# Side-chain changes in a minibinder against NusG

The target was the transcription termination/antitermination protein NusG: MTKQWYVVHTYSGFEDKVKISIEDNARRRGFSDKIAQILIPSEKVVELKSGKKKETTKKFYPGYILIEMELDDETWHLVSSTPRVSGFVGGDKPAPLQQEEIDVIVQQIEEGPAIQVKTHFDRGDSVRIIDGAFANFNGFVDEIDEDHDKLRVMVTIFGRQTPVELNFLQVEKT

The starting design was a 63-residue minibinder of two helices joined by a loop: SPLRAAIRAEFLRRARRLQRRFRRAMRRNGGGLPESLYRKFFLMFLIMLAQYRAMMQAAKEAQ

Modelled complex:
């Protein structure tokens, strides 16, 4: 099974302890191969103190962690039963996030190949999203996968462009 | 489906509210968009999106 990214709600201030607990329990139960990364949304802040650089880590959204894992009943229970975990966002059947979405948070940027594909959509076309969670957002076509009827659309979200994978049916030219 | 329409409408209301909060935060920050402000609001949107996707999938399976 493929590992995917999930959002887990924790008690604020316990993100690091929760991370350690999950890693430890996964090792004890033999699930270490199913749980890859646990990320706490944070940024590094560099301060000058007494003429020296001091690097500290500041959490920019307490109470949430991101876990790259294979999700099955056993791993779901391992995470959900961890002390100070409120649960997966989405409950019993959480939906994974796409890699492009996670890359924005962790400063990993996926670069697509430069491929020219002939469809009724062309690279650079202005589009409006008409269906799904990104409905009514605007963007432009970055890449086209004719074989799977998929588009990589650079969608403007909060003043910056974000790559989003969409089906041909979810967009229209503007 | 009335259920999926309700889920979508609630998500869109929350997304619009989040955008308004973002514009206010930018204004308080002098109109700038520092990386930390961007990441904070984008993560807030992703949390909403994860919940929305799960609810929509559950609604599809109930049909």
């Amino acid at each position: 099974m493929t590992k995917q990214w999930y959002v887990v709600h924790t008690y604020s201030g316990f993100e690091d302890k929760v991370k350690i607990s999950i890693e430890d329990n996964a090792r004890r139960r033999g699930f270490s191969d199913k749980i890859a990364q646990i990320l706490i949304p944070s940024e590094k802040v560099v301060e000058l103190k007494s003429g020296k650089k001091k690097e500290t880590t500041k959490k920019f959204y307490p109470g949430y962690i991101l876990i790259e894992m294979e999700l099955d009943d056993e791993t779901w229970h391992l995470v959900s039963s961890t002390p100070r975990v409120s649960g997966f966002v989405g409950g019993d059947k959480p939906a994974p996030l796409q890699q492009e979405e996670i890359d924005v948070i962790v400063q990993q940027i996926e670069e697509g190949p430069a491929i020219q594909v002939k469809t009724h959509f062309d690279r650079g076309d202005s589009v409006r999203i008409i269906d799904g969670a990104f409905a009514n957002f605007n963007g432009f076509v970055d890449e086209i996968d004719e074989d799977h009827d998929k588009l990589r659309v650079m969608v403007t979200i909060f003043g910056r462009q974000t790559p989003v994978e969409l089906n041909f049916l979810q967009v229209e030219k503007t | 489906s009335p259920l999926r329409a309700a889920i979508r409408a609630e998500f869109l209301r929350r997304a619009r509210r989040l955008q308004r909060r973002f514009r206010r935060a930018m204004r308080r920050n002098g109109g700038g968009l520092p990386e930390s402000l961007y990441r904070k609001f984008f993560l807030m949107f992703l949390i909403m999106l994860a919940q929305y996707r799960a609810m929509m999938q559950a609604a599809k399976e109930a049909q």

At the start, the binder's second helix lay across a largely hydrophobic target surface that included P41, F60, Y61, V89, L97, V104 and I105, with charged E101 and K93 nearby. The binder also reached target A133, F134, F158 and R160.

All structures and binding outcomes here were computed, and none was measured. Every change was made in the binder, and each trial was compared with the baseline, the best design up to that point.

## Trial 1: G32N

G32N was predicted to bind worse and was dropped. The glycine sat in the binder's loop with no consistent target contact, and the variant could not be placed reliably on NusG. The contacts do not explain this result.

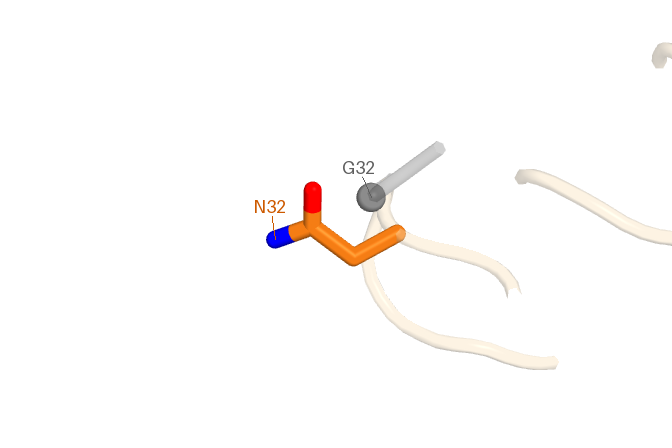
G32N on the baseline pose, with no target residue near enough to draw; close-ups show old side chains gray, new ones orange and target residues blue. Throughout, dashed lines are the polar contacts of just the one model drawn; the description keeps to bonds found in a majority of the models.

## Trial 2: K40G

With K40G, computed binding went down, so lysine stayed. It had only grazed target F60, yet the variant had no dependable binding position. Glycine favors flexibility and may have destabilized the second helix.

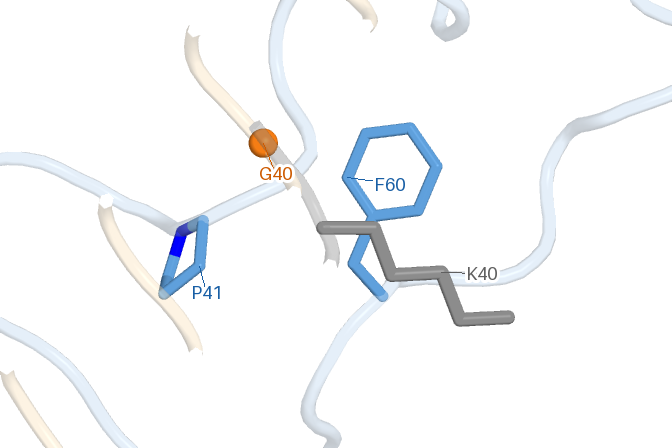
K40G with target P41 and F60.

## Trial 3: F11K + R39P + F42R + L43V

The modelled interaction got weaker with F11K + R39P + F42R + L43V, and the set was discarded. Binder F11 had touched target A133, R39 had met F60, and F42 and L43 had covered the hydrophobic surface around target I105. No reliable complex emerged. Charges replacing aromatic rings, a proline within a helix and a shortened side chain were all plausible causes.

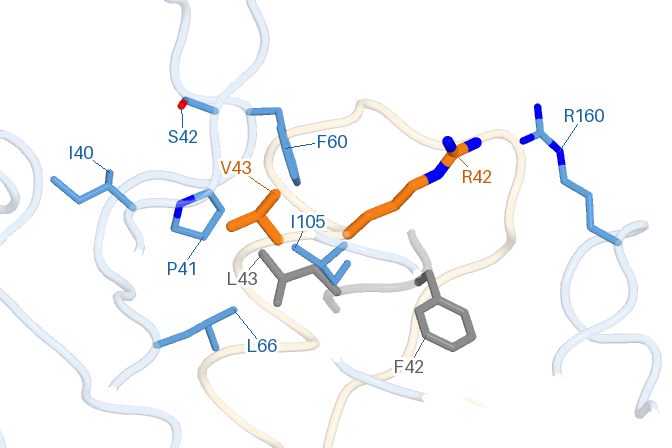
F42R + L43V on the baseline pose, with target P41, F60, L66, I105 and R160.

## Trial 4: L43K

L43K lowered computed binding and was not kept. The leucine had nestled against target P41, F60, Y61 and I105, whereas the lysine variant's placement was uncertain. Burying a charge among these largely nonpolar neighbors was probably costly.

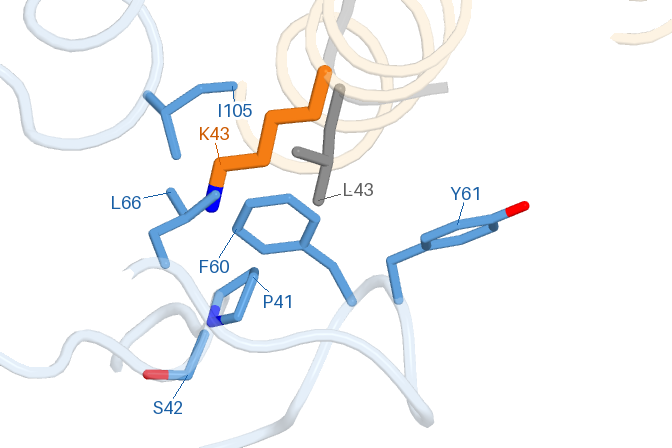
L43K on the baseline pose, with target P41, F60, Y61 and I105.

## Trial 5: F42Y

F42Y strengthened the modelled interaction and became the baseline. Tyrosine kept the phenylalanine's packing against target E101, V104, I105 and I157, traded T162 for F158, and added a hydrogen bond to the E101 backbone. The hydroxyl likely supplied a polar anchor while the ring went on covering hydrophobic surface. Elsewhere, binder K40 gained a salt bridge to target E43, although binder L43 and L46 lost some packing.

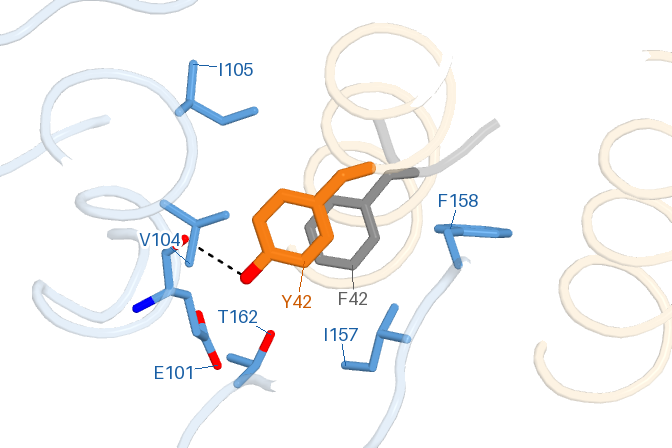
F42Y with target E101, V104, I105, I157 and F158.

## Trial 6: R8Y + Q19I + Y38Q + F45P

R8Y + Q19I + Y38Q + F45P was predicted to bind far worse and was set aside. Binder R8 had formed a salt bridge with target D131, Q19 had touched F137, Y38 had met V104 and R160, and F45 had lain against F134, F137, I157 and F158. The variant could not be positioned with confidence. Proline in the interface helix was a natural suspect, but was not tested alone.

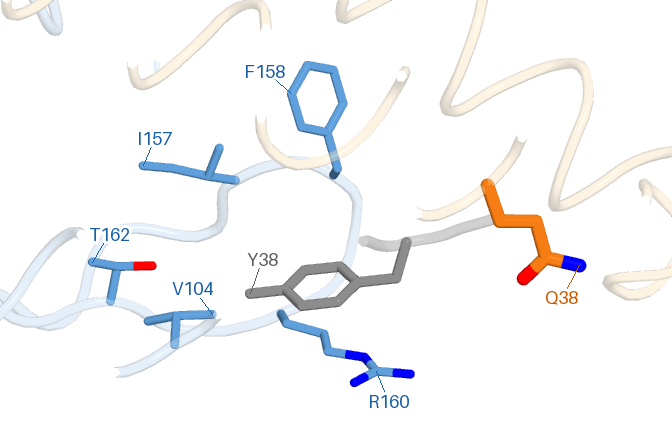
Y38Q on the baseline pose, with target V104, F158 and R160.

## Trial 7: E35S + M44E

Computed binding went up with E35S + M44E, and both changes were carried forward. Serine gave up the salt bridge from binder E35 to target R160. Binder E44 kept the methionine's contact with target Y61 but not with F60. The binder shifted, losing contacts with target D131, F137 and G159, while its S36 hydrogen-bonded to target E43 and its K40 reached Y61. The new seating may have mattered more than either side chain's own contacts.

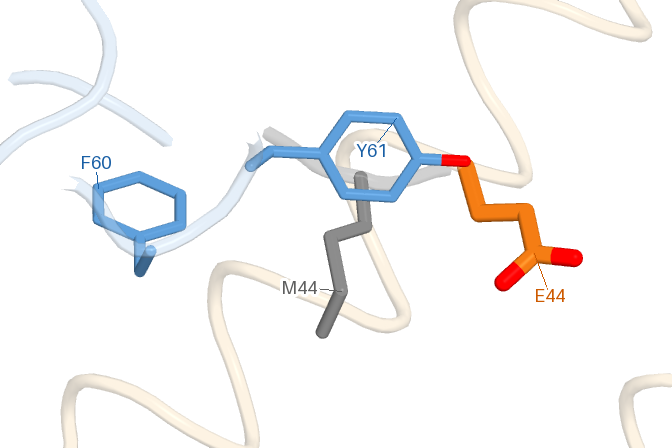
M44E with target F60 and Y61.

## Trial 8: L49Y

L49Y made the modelled interaction much weaker, so leucine remained. It had merely brushed target E101, but the tyrosine variant had no trustworthy placement. A bulky ring may not have fitted here, though so faint a contact explains little.

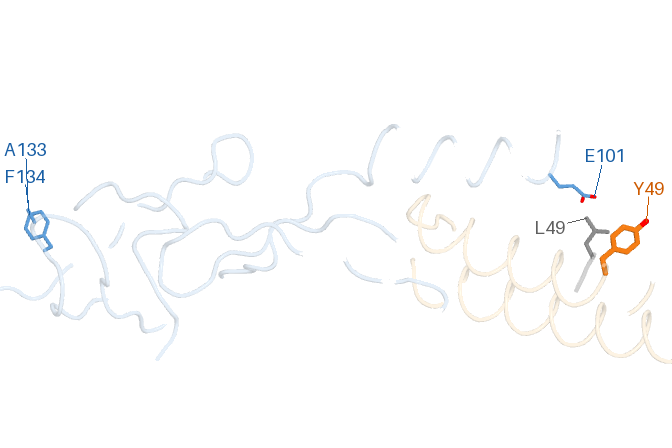
L49Y with target E101, A133 and F134.

## Trial 9: Y42R

Computed binding fell sharply with Y42R, which was discarded. Tyrosine had hydrogen-bonded to the backbone of target E101 and covered V104 and I105; with arginine, no reliable complex formed. Despite the acidic neighbor, a flexible, charged side chain was apparently a poor substitute for a ring over those hydrophobic residues.

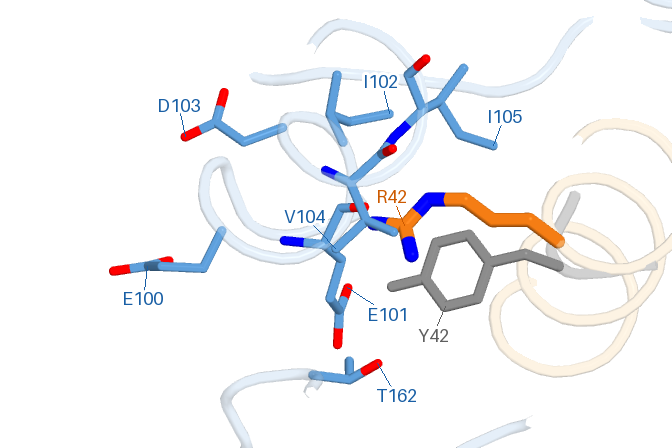
Y42R on the baseline pose, with target E101, V104 and I105.

## Trial 10: S36L

S36L was predicted to bind better and joined the baseline. Leucine lost the serine's hydrogen bond to target E43, but still rested against that residue and also reached F60. The binder shifted, bringing its R39 against target E43. Covering the F60 ring was probably worth more than a hydrogen bond that water could replace.

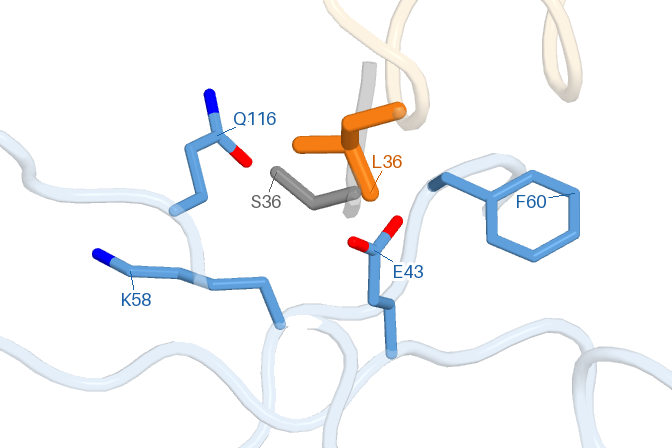
S36L with target E43, K58 and F60.

## Trial 11: L43M

The modelled interaction grew stronger with L43M, and the change was kept. Like leucine, methionine touched target P41 and Y61, but it exchanged F60 for L66. Its longer, unbranched side chain seemed to reach deeper into this hydrophobic pocket. Binder A50 also gained contact with target L97.

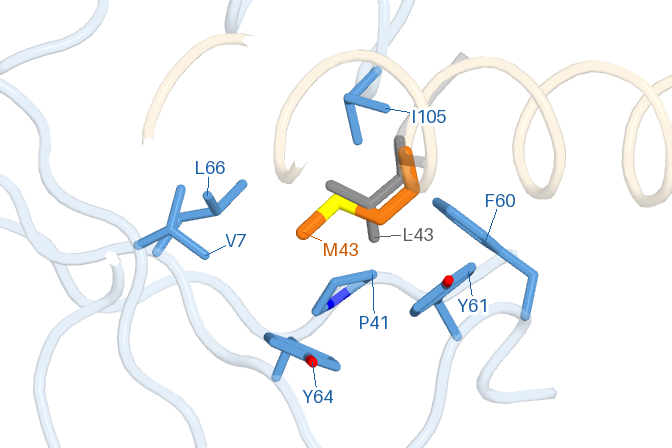
L43M in the new pose, with target P41, F60, Y61 and L66.

## Trial 12: R39N + A58R

R39N + A58R left computed binding about the same, and the baseline stood. Asparagine replaced the arginine's salt bridge to target E43 with a hydrogen bond, kept F60, and added I105 and Q108. Binder R58, where alanine had made no consistent contact, bonded to the backbone of target G90 and paired with D92. Binder I47 and A50, however, lost target V89 and L97, respectively, which may have offset the gains.

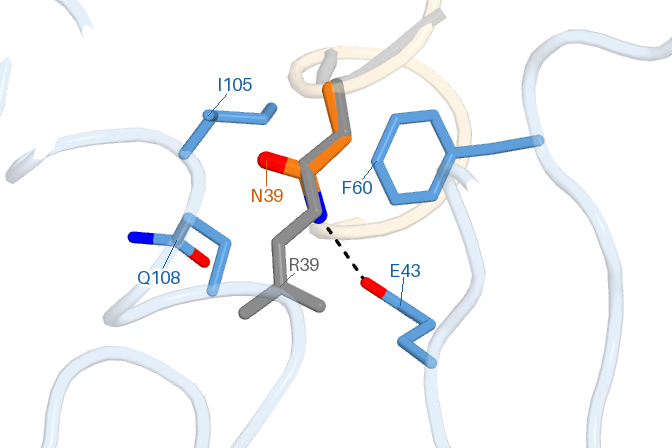
R39N in the new pose, with target E43, F60, I105 and Q108.

## Trial 13: L18Q + S35K + Y42W + L49F

L18Q + S35K + Y42W + L49F was predicted to bind much worse and was dropped. Binder position 18 stayed off the interface. Lysine lost the hydrogen bond that S35 had by then formed with target E43, and only skimmed E111. Tryptophan preserved the tyrosine's main contacts, while binder position 49 moved from target L97 to E101. The binder shifted, and its A50 also left L97. Lost hydrophobic packing may have contributed, but no single change could be blamed.

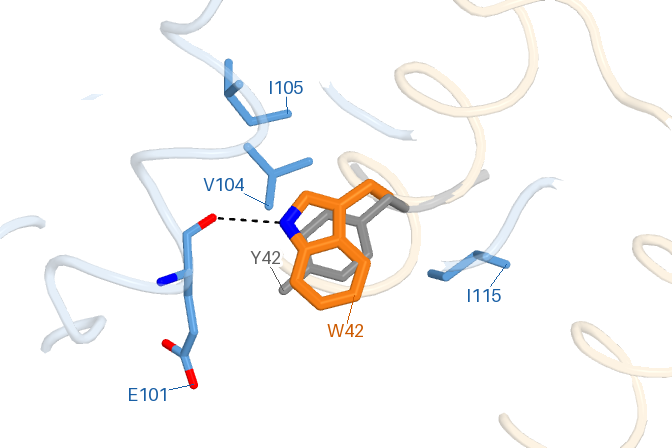
Y42W in the new pose, with target E101, V104 and I105.

## Trial 14: R8Y + L36Y

Predicted binding was essentially unchanged by R8Y + L36Y, and neither was adopted. Binder position 8 made no lasting contact with either side chain. Leucine at 36 had packed against target E43 and F60, whereas tyrosine only grazed these and K58. This position seemed to tolerate a larger side chain without clear benefit.

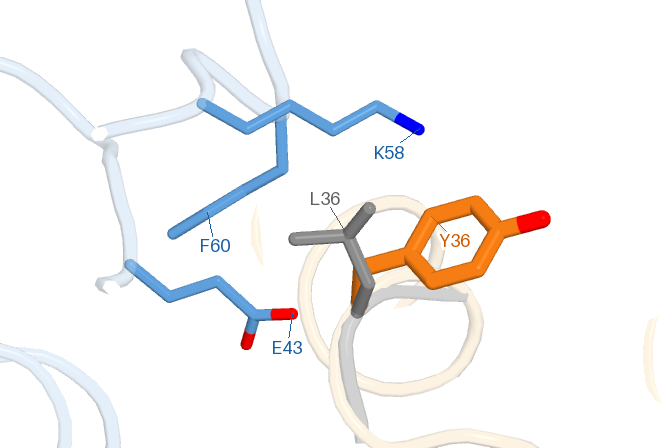
L36Y in the new pose, with target E43, K58 and F60.

## Trial 15: R39I + F45W + L49K + R53H

Computed binding dropped steeply with R39I + F45W + L49K + R53H, so the baseline stayed. Isoleucine touched target F60, V104, I105 and Q108 but lost the arginine's salt bridge to E43. Binder position 45 was off the interface before and after. Binder K49 left target L97 and took over the salt bridge to E101 from position 53, where histidine scarcely reached target A95. As the binder shifted, its M43 lost target L66, and its L46 and A50 lost L97, suggesting a loosened hydrophobic center.

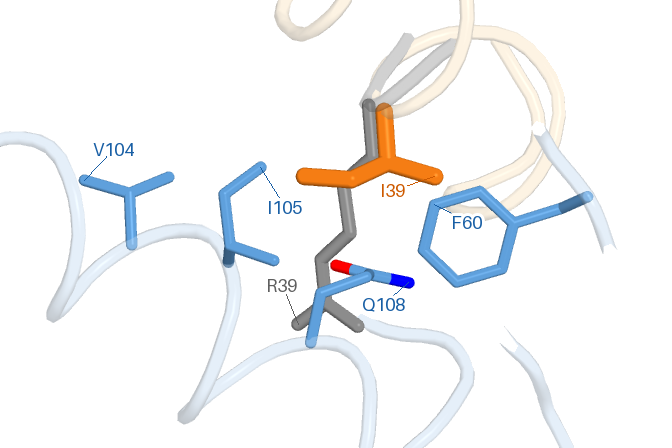
R39I in the new pose, with target F60, V104, I105 and Q108.

## Trial 16: Q19M + G32N + R39N + F45Y

Q19M + G32N + R39N + F45Y raised computed binding, and all were carried forward. Binder positions 19, 32 and 45 had no persistent target contact before or after. Asparagine at 39 again traded a salt bridge for a hydrogen bond to target E43 and touched F60, I105 and Q108. The binder shifted, and its L36 gained target K58.

Credit could not be assigned: R39N had been part of a neutral pair, and G32N alone had weakened predicted binding on the starting design. A change's effect can depend on its surroundings.

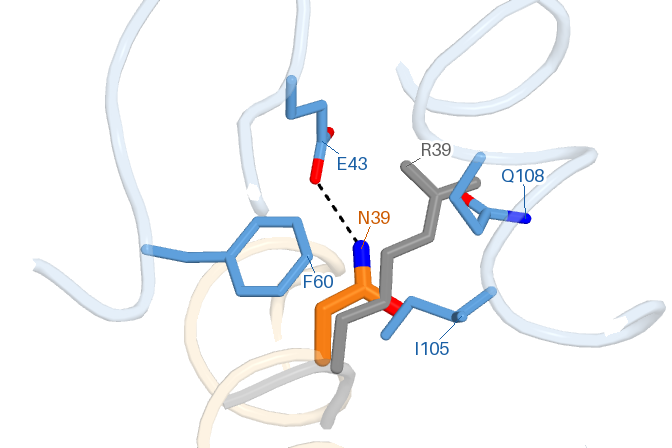
R39N in the new pose, with target E43, F60, I105 and Q108.

## Trial 17: L46E + I47V + A54Y + E61D

The modelled interaction became far weaker with L46E + I47V + A54Y + E61D, which was discarded. Binder L46 had covered target L97 and I105, I47 had met Y61, Y64 and V89, A54 had lain against G90, and E61 had paired with K93. The variant's placement was unreliable. A buried charge, crowding at target G90 or the reduced reach of valine and aspartate could each have contributed.

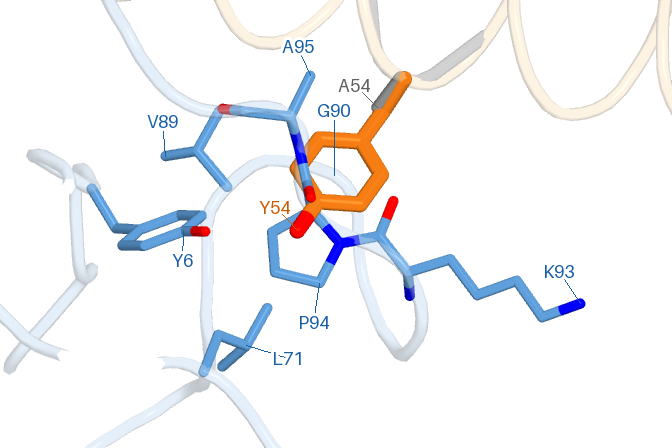
A54Y on the baseline pose, with target V89, G90, K93 and P94.

## Trial 18: N39V + K40F + I47W + Q51Y

N39V + K40F + I47W + Q51Y greatly reduced predicted binding and was not kept. Binder N39 and Q51 had hydrogen-bonded to target E43 and the G90 backbone, respectively, while binder K40 and I47 had both touched target Y61. No convincing complex was found. Replacing the polar anchors and adding large rings may together have spoiled a close fit.

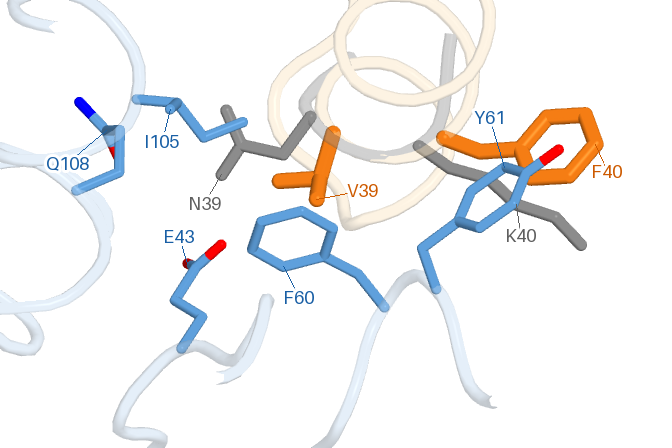
N39V + K40F on the baseline pose, with target E43, F60, Y61 and Q108.

## Trial 19: L36N + M43L

L36N + M43L was predicted to bind far worse, and both changes were dropped. Asparagine still touched target E43, but position 36 lost K58, F60 and its backbone hydrogen bond to E43. Leucine at 43 regained target F60 and gave up L66, reversing the exchange in trial 11. The binder shifted, and its N39 and Q51 lost their hydrogen bonds. Poorer hydrophobic packing at both positions may have unseated the helix.

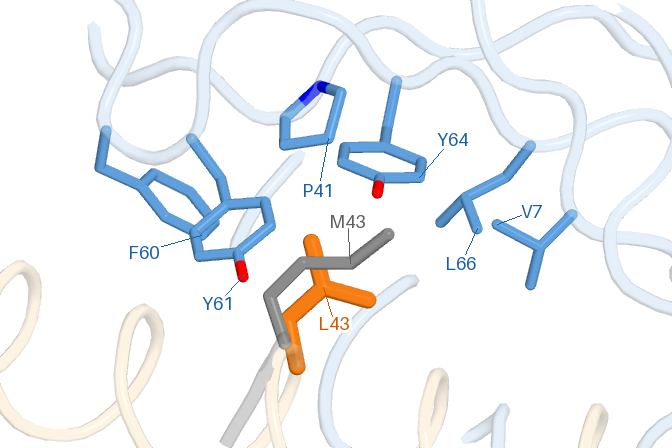
M43L with target P41, F60, Y61 and L66.

## The resulting design

The best design came from trial 16: SPLRAAIRAEFLRRARRLMRRFRRAMRRNGGNLPSLLYNKFYMEYLIMLAQYRAMMQAAKEAQ

It carried Q19M + G32N + E35S + S36L + R39N + F42Y + L43M + M44E + F45Y. It was predicted to bind far better than the start, through a confidently modelled interface built on its second helix.

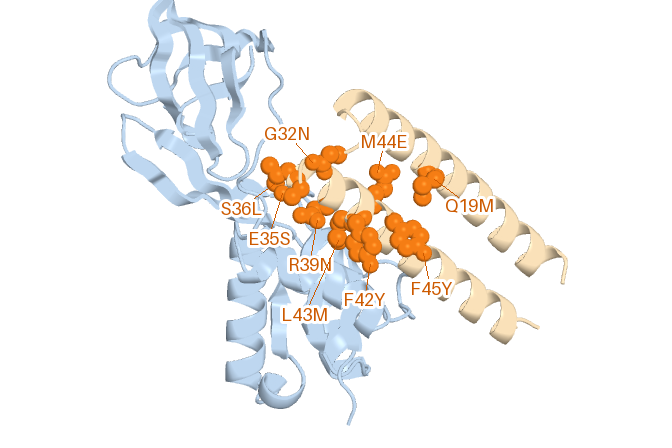
The final complex, with the target pale blue, the binder pale orange and side chains that differ from the start as orange spheres.

## What NusG wants from a binder

The predictions favored a helix with a well-fitted hydrophobic center. Single changes supported tyrosine at binder position 42, covering target V104 and I105 and bonding to the E101 backbone; methionine at 43, reaching target P41, Y61 and L66; and leucine at 36, against target F60. Binder L46, I47, L49 and A50 continued this face over target L97, I105, Y64 and V89, with small A54 against G90.

Polar contacts bordered the center in the favored model, though their individual worth was not isolated. Binder S35 and N39 hydrogen-bonded to target E43, and Q51 to the G90 backbone. Binder R53 and E61 formed salt bridges with target E101 and K93, respectively.

The predictions disfavored arginine at binder position 42, lysine at 43, glycine at 40 and tyrosine at 49. With less certainty, since these came only in combinations, they also argued against proline in the interface helix, a charge at 46 and large rings at 47, 51 or 54.